Interface mutations in a minibinder designed against QatB

The target is QatB, a protein associated with the Qat anti-phage system of Pseudomonadaceae. The site is a largely helical surface where hydrophobic side chains lie among acidic ones. All structures and binding outcomes described here are computed, not measured.

Target sequence: MGASRATASKLLSFFGDVQRNGAAETLRRLQLTVAPGQPASQVLLTLLEFICPPGGAIDEGVARQAALNTIAELDEAGSGSFEDMTQADRQNFFLDFVANSIESMIMADLGGRGITIPDDVEAVERIQSQLSSFIMGCTRGQLANRLEQWPAPTDQEVNQVTSAIYEAAFDLIATAAEGLE

Starting binder sequence (73 residues): SSFERRFERLADRAYRIIRILRRVRAEGLFTPALRRTARNLREWLESQVARSGGSPALRRRFEQLAEQLRQII

A model of the two together, with the target as the first chain:
Amino acid sequence: MGASRATASKLLSFFGDVQRNGAAETLRRLQLTVAPGQPASQVLLTLLEFICPPGGAIDEGVARQAALNTIAELDEAGSGSFEDMTQADRQNFFLDFVANSIESMIMADLGGRGITIPDDVEAVERIQSQLSSFIMGCTRGQLANRLEQWPAPTDQEVNQVTSAIYEAAFDLIATAAEGLE
Amino acid sequence: SSFERRFERLADRAYRIIRILRRVRAEGLFTPALRRTARNLREWLESQVARSGGSPALRRRFEQLAEQLRQII
Repeated sequence: MGASRATASKLLSFFGDVQRNGAAETLRRLQLTVAPGQPASQVLLTLLEFICPPGGAIDEGVARQAALNTIAELDEAGSGSFEDMTQADRQNFFLDFVANSIESMIMADLGGRGITIPDDVEAVERIQSQLSSFIMGCTRGQLANRLEQWPAPTDQEVNQVTSAIYEAAFDLIATAAEGLE
Repeated sequence: SSFERRFERLADRAYRIIRILRRVRAEGLFTPALRRTARNLREWLESQVARSGGSPALRRRFEQLAEQLRQII
């Protein structure tokens, strides 16, 4: 059971509810109170409790950090209020979260599989730096237009795309690591 | 190293979250949900202190961030 997939599913469902029922009704169902004009980053940080389980497992920590990273990026960009987020803004947040989650999962799995990265392997480090650009490009290329279409993607569709991007990115770095041996 | 740069970036992001939490607290909007989020982040930062034995500077930075969260919680 992947905590990042569960969090992605809950986030997609939450944003779907916002689109259908409006922000205020959706937040009320979660028993969240939002002040008028409250910045989106603050509201989304409050939401984190409900979309990321509080468990201590490694994959749960990865999901929480991916969500926190995405919230921090949104705040840095100077987001407006939560109530003024457009559908495009919510879709961009979701895509950024998916990309951040895939990268974080790959990094955790490399360590878990005992793949050794020697201190003087600069080529491997450069490939790892390029990995995030690859993941983001694939995530946006596969999902951005799909998110604009009716009917909205199912959890299963998002999970298939996420898994495919994960496998492609992992194969890329594993092949690069093999070539350095 | 790329490993150290990743951890520095994680620390920068944690610091920005702490700034958000301080702002929310000053505005009287610090909910129980945000308190739980702050506790989870503090626990994560403390776990990184244990895992960052290769860089005393990173260890100190994660300790400072965790202490800032203790003051907020």

In the starting design, binder helix 1 places I17, I20 and L21 against a patch formed by target L45, L68, I71 and A72, and L34 joins them from helix 2. Binder R13, R16 and R36 form salt bridges with target E73, D75 and E49, respectively. Each mutant is made from, and compared with, the best binder so far, called the current lead.

The mutant S2P/L10Q/V24L ranks far higher than the starting design. In the N-terminal loop, serine only grazes target Q128, whereas proline rests against target V121, V124 and E125. On helix 1, Q10 loses the leucine's marginal contacts, and L24 meets target Q42 as valine did. The new nonpolar contact at position 2 is a plausible cause, though it is not tested alone. All three mutations are carried forward.

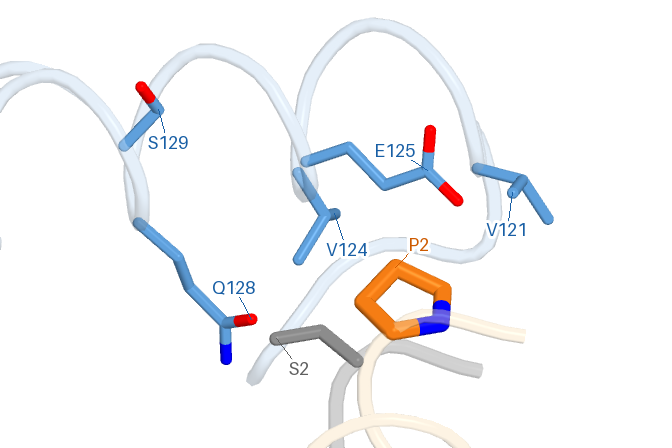
S2P, with the old side chain in gray, the new one in orange, and target V121, V124, E125 and Q128 in blue. Throughout, dashed lines are the polar contacts of just the one model drawn; the discussion ignores those that don't recur across predictions.

R6T/I20L/L41Y ranks far lower than the current lead. On helix 1, threonine scarcely reaches target M107, against which arginine lay, and L20 exchanges target Q42 for A72. On helix 2, Y41 presses more fully on target Q65 and L68. The binder shifts, and its R13 and R16 lose their salt bridges, which new contacts from binder R9 apparently cannot offset.

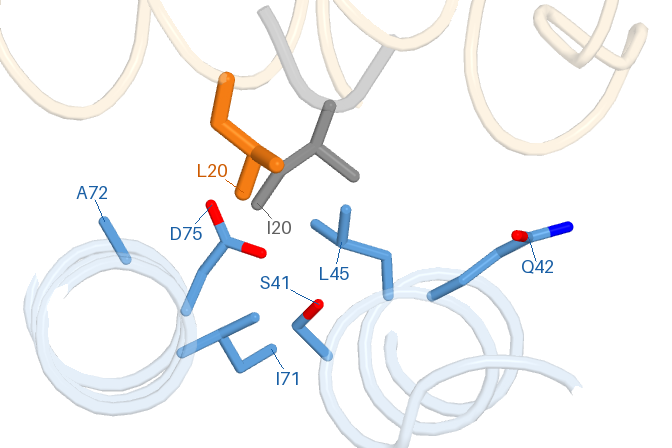
I20L beside target Q42, L45, A72 and D75.

With R16N/R23K/R36E, the modelled interaction gets much weaker. N16 hydrogen-bonds to target D75 and the A72 backbone but cannot form a salt bridge, while position 23 on helix 1 stays peripheral. On helix 2, E36 puts a negative charge beside target E49. Losing two ion pairs, one of them to repulsion, probably outweighs a new bridge between binder R19 and target D75.

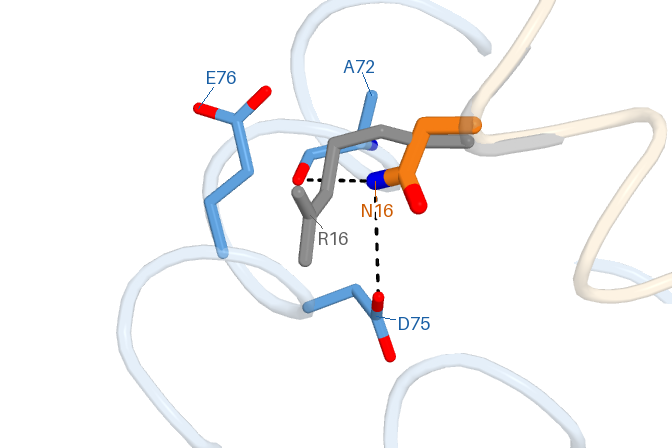
R16N with target A72, D75 and E76.

P2W/I17V/L21K is much less likely to bind, by the model, and cannot be placed reliably on the target. In the current lead, I17 fits among target L45, L68, I71 and A72, and binder L21 covers target L45. Shortening one and charging the other may spoil this hydrophobic center, although the bulky W2 could also contribute.

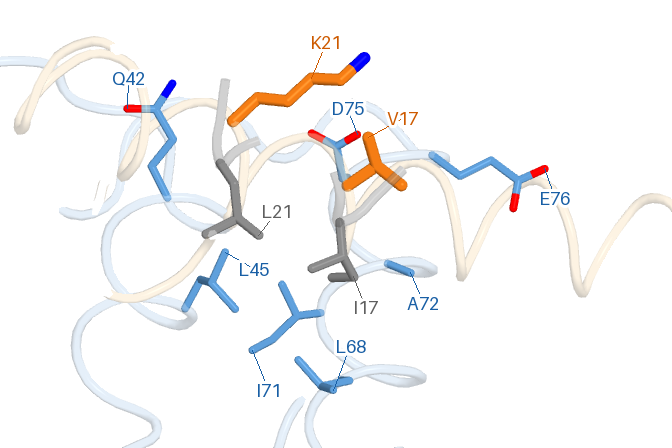
I17V and L21K overlaid on the earlier design's pose, near target L45, L68, I71 and A72.

The single mutation L29R ranks higher, and this mutant becomes the current lead. The position lies in the loop between binder helices 1 and 2. Leucine only brushes target T33 and Q38, arginine only brushes target A35, and binder L34 loses contact with target T46. These contacts do not explain the gain.

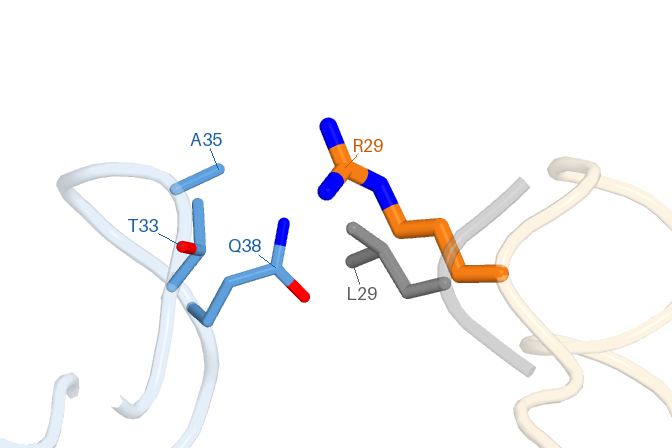
L29R near target T33, A35 and Q38.

For R6Y/I20Y/R36K, the modelled interaction is far weaker, with no dependable bound arrangement. Binder I20 had nestled among target S41, Q42, L45 and D75, where an aromatic ring may be too large. The arginines that met target M107 and E49 are replaced as well, so the cause remains uncertain.

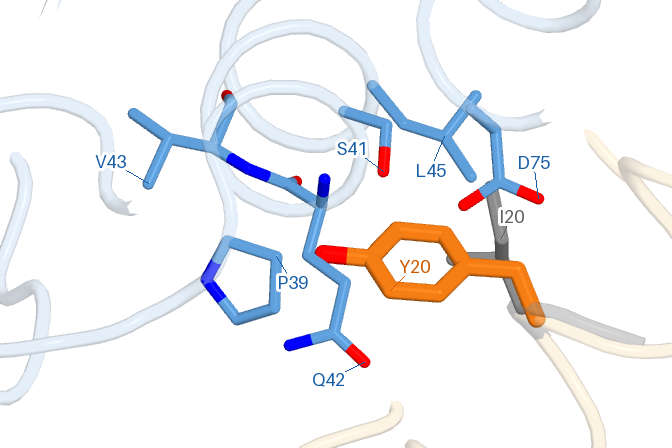
I20Y superimposed on the earlier design's pose, with target S41, Q42, L45 and D75.

R16S/L24I/R36N ranks lower. S16 hydrogen-bonds to target E76 and N36 still lies against target E49, but neither neutral side chain retains the arginine's salt bridge. I24 sits more snugly on target Q42, which seems too little to compensate.

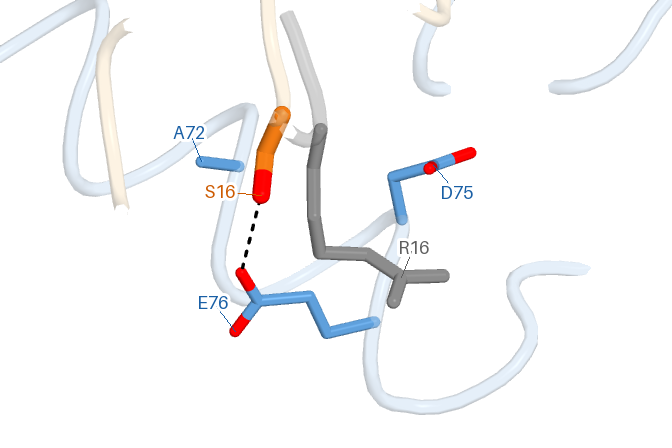
R16S beside target A72, D75 and E76.

By the model, Q10R/R13K/R36Q is less likely to bind. Position 10 remains at the margin of the interface, and K13 on helix 1 keeps the salt bridge to target E73 while losing contact with target N69. Q36 lets go of target E49, and a bridge from binder R5 to target E125 also disappears. The lost charge pairs are a reasonable explanation.

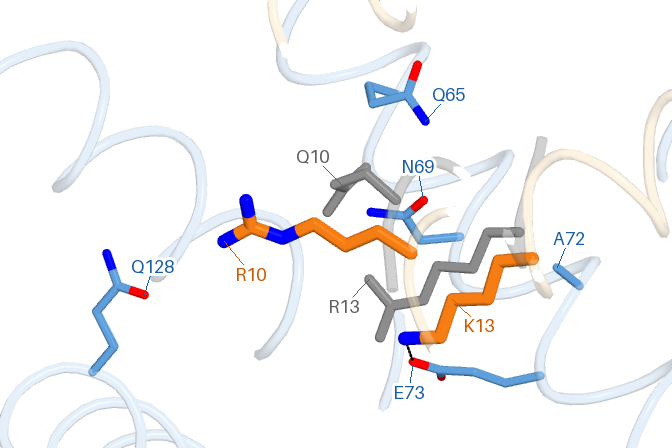
R13K and Q10R with target N69, A72, E73 and Q128.

P2N/L21F/L41M weakens the modelled interaction. F21 stays on target L45, and M41 makes fuller contact with target L68. The polar N2, however, gives up proline's contact with target V124, and binder R5 loses its salt bridge. A looser N-terminus may be responsible, though the other two mutations cannot be excluded.

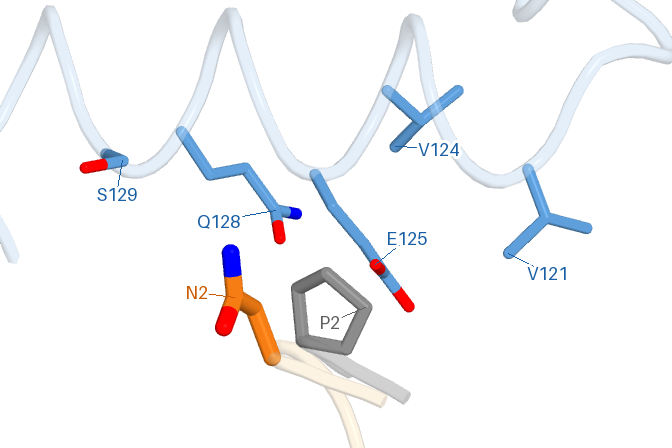
P2N near target V121, V124 and E125.

P2K/I20V/L34T ranks far lower. K2 leaves target V124 and E125 for V121, the smaller V20 no longer reaches target S41 or D75, and T34 loses leucine's contact with target L45. Thinner hydrophobic coverage of both patches likely accounts for the drop.

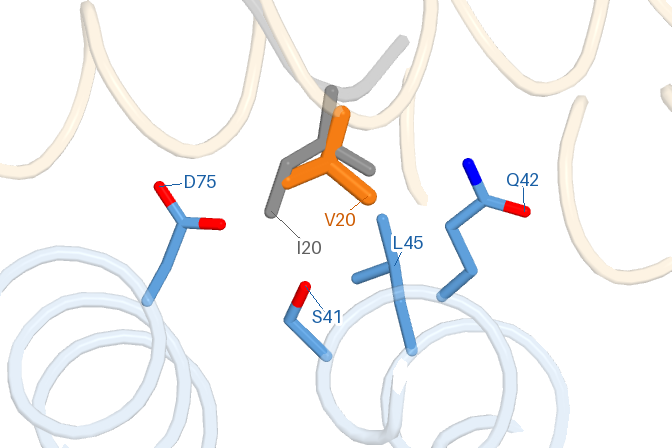
I20V with target S41, Q42, L45 and D75.

R16P/L21E/R29Y leaves the design far less likely to bind, by the model, which finds no convincing pose. Proline removes the salt bridge to target D75 and may distort helix 1, while glutamate puts a charge where leucine covered target L45. The part played by Y29, at a loop position with little previous contact, is unclear.

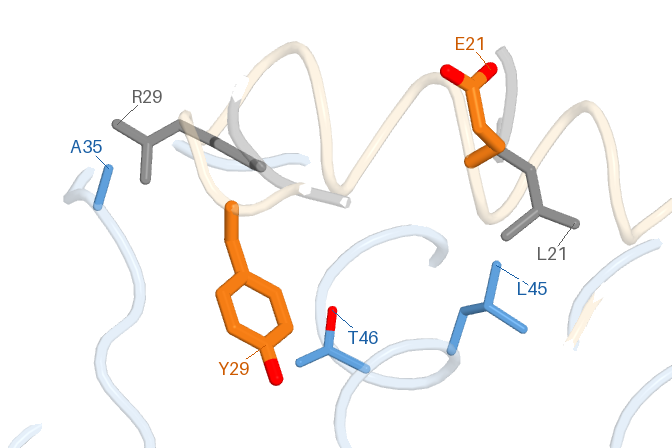
R29Y and L21E laid onto the earlier design's pose, near target A35, L45 and T46.

With P2K/R23L/L34Y, the design ranks much lower, and its placement is uncertain. Binder R23 had hardly touched the target, whereas P2 and L34 had met target V124 and L45, respectively. Lysine may suit the first hydrophobic contact poorly, and tyrosine may crowd the second.

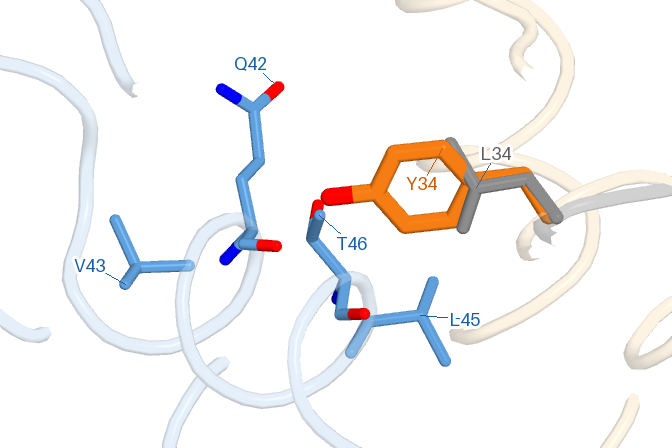
L34Y overlaid on the earlier design's pose, beside target Q42, V43, L45 and T46.

I17M/L34H/T37Y makes the modelled interaction much weaker and yields no trustworthy complex. All three original residues face the central patch or its edge, with T37 on helix 2 touching target L48. A flexible methionine, a polar histidine and a large tyrosine together probably disrupt that fit.

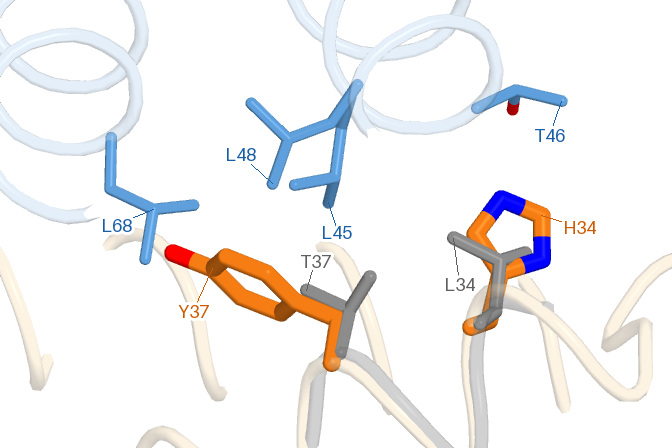
T37Y and L34H superimposed on the earlier design's pose, with target L45, T46, L48 and L68.

P2I/R13K/N40K ranks higher, and all three mutations enter the current lead. I2 keeps contact with target V124 and trades target E125 for I117, while binder F3 now settles against target M107 and L110. K13 preserves the salt bridge to target E73. On helix 2, K40 touches target R64 as asparagine did, but brings like charges together. The enlarged hydrophobic cluster at the N-terminus is the likeliest benefit, although no mutant isolates it.

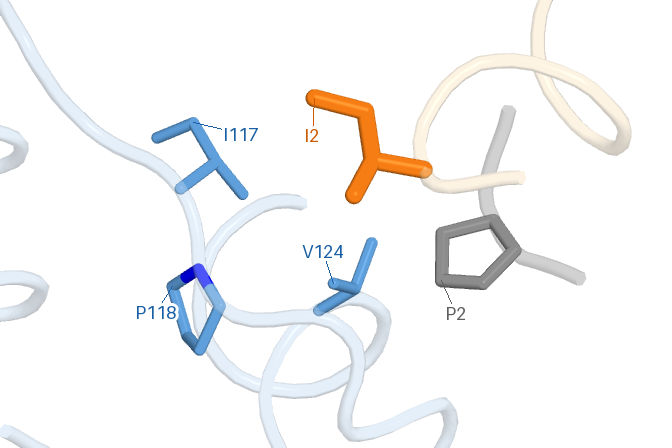
P2I near target I117, P118 and V124, with the old binder laid onto the new pose.

I2P/R6Y/W44L ranks about the same, so the current lead is retained. P2 touches target I117 and V124 just as isoleucine does. Y6 stays against target M107 but loses arginine's salt bridge to target E103 and hydrogen bond to target S104. On helix 2, L44 keeps target Q65 and adds target G61 and R64. These gains, with a new bridge from binder R9 to target E125, may balance the losses.

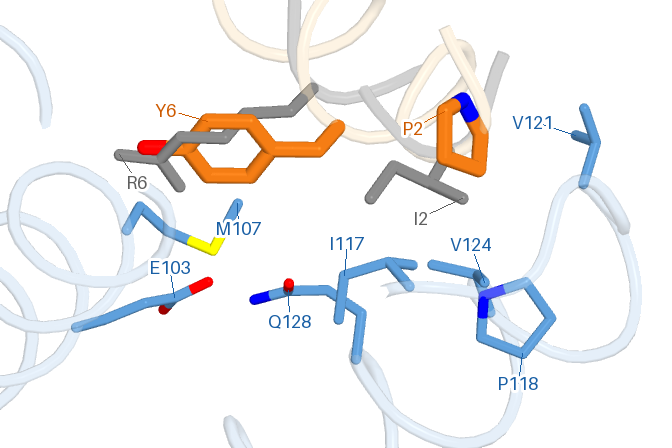
I2P and R6Y with target E103, M107, I117 and V124.

The best design overall is the P2I/R13K/N40K mutant. It ranks far higher than the start, has a confidently predicted interface, and differs from the start by S2I, L10Q, R13K, V24L, L29R and N40K.

Final binder sequence: SIFERRFERQADKAYRIIRILRRLRAEGRFTPALRRTARKLREWLESQVARSGGSPALRRRFEQLAEQLRQII

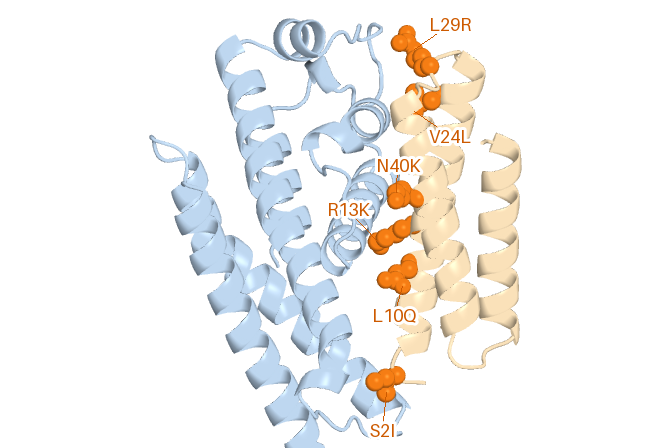
The final complex, with the target in pale blue, the binder in pale orange, and side chains that differ from the start as orange spheres.

Because nearly all mutations come in groups, preferences at single positions are inferences. The predictions favor a core of medium-sized aliphatic side chains, binder I17, I20, L21 and L34, over target L45 and its neighbors. Every mutant that alters this core ranks lower, even when the replacement is conservative. Around it, they favor positive charges at binder positions 13, 16 and 36, facing target E73, D75 and E49. Either lysine or arginine serves at 13, whereas every mutant that replaces R16 or R36 falls behind.

At the second hydrophobic patch, formed by target M107, L110, I117 and V124, the predictions favor isoleucine or proline at binder position 2 alongside F3, with binder R5 and R6 pairing with nearby glutamates. Binder positions 6 and 44 appear to allow some variation, and arginine is preferred to leucine at 29 for reasons the contacts do not reveal. The predictions argue against polar or charged residues at position 2, against shrinking, enlarging or charging the aliphatic core, and against neutral or acidic side chains in place of the arginines facing target D75 and E49.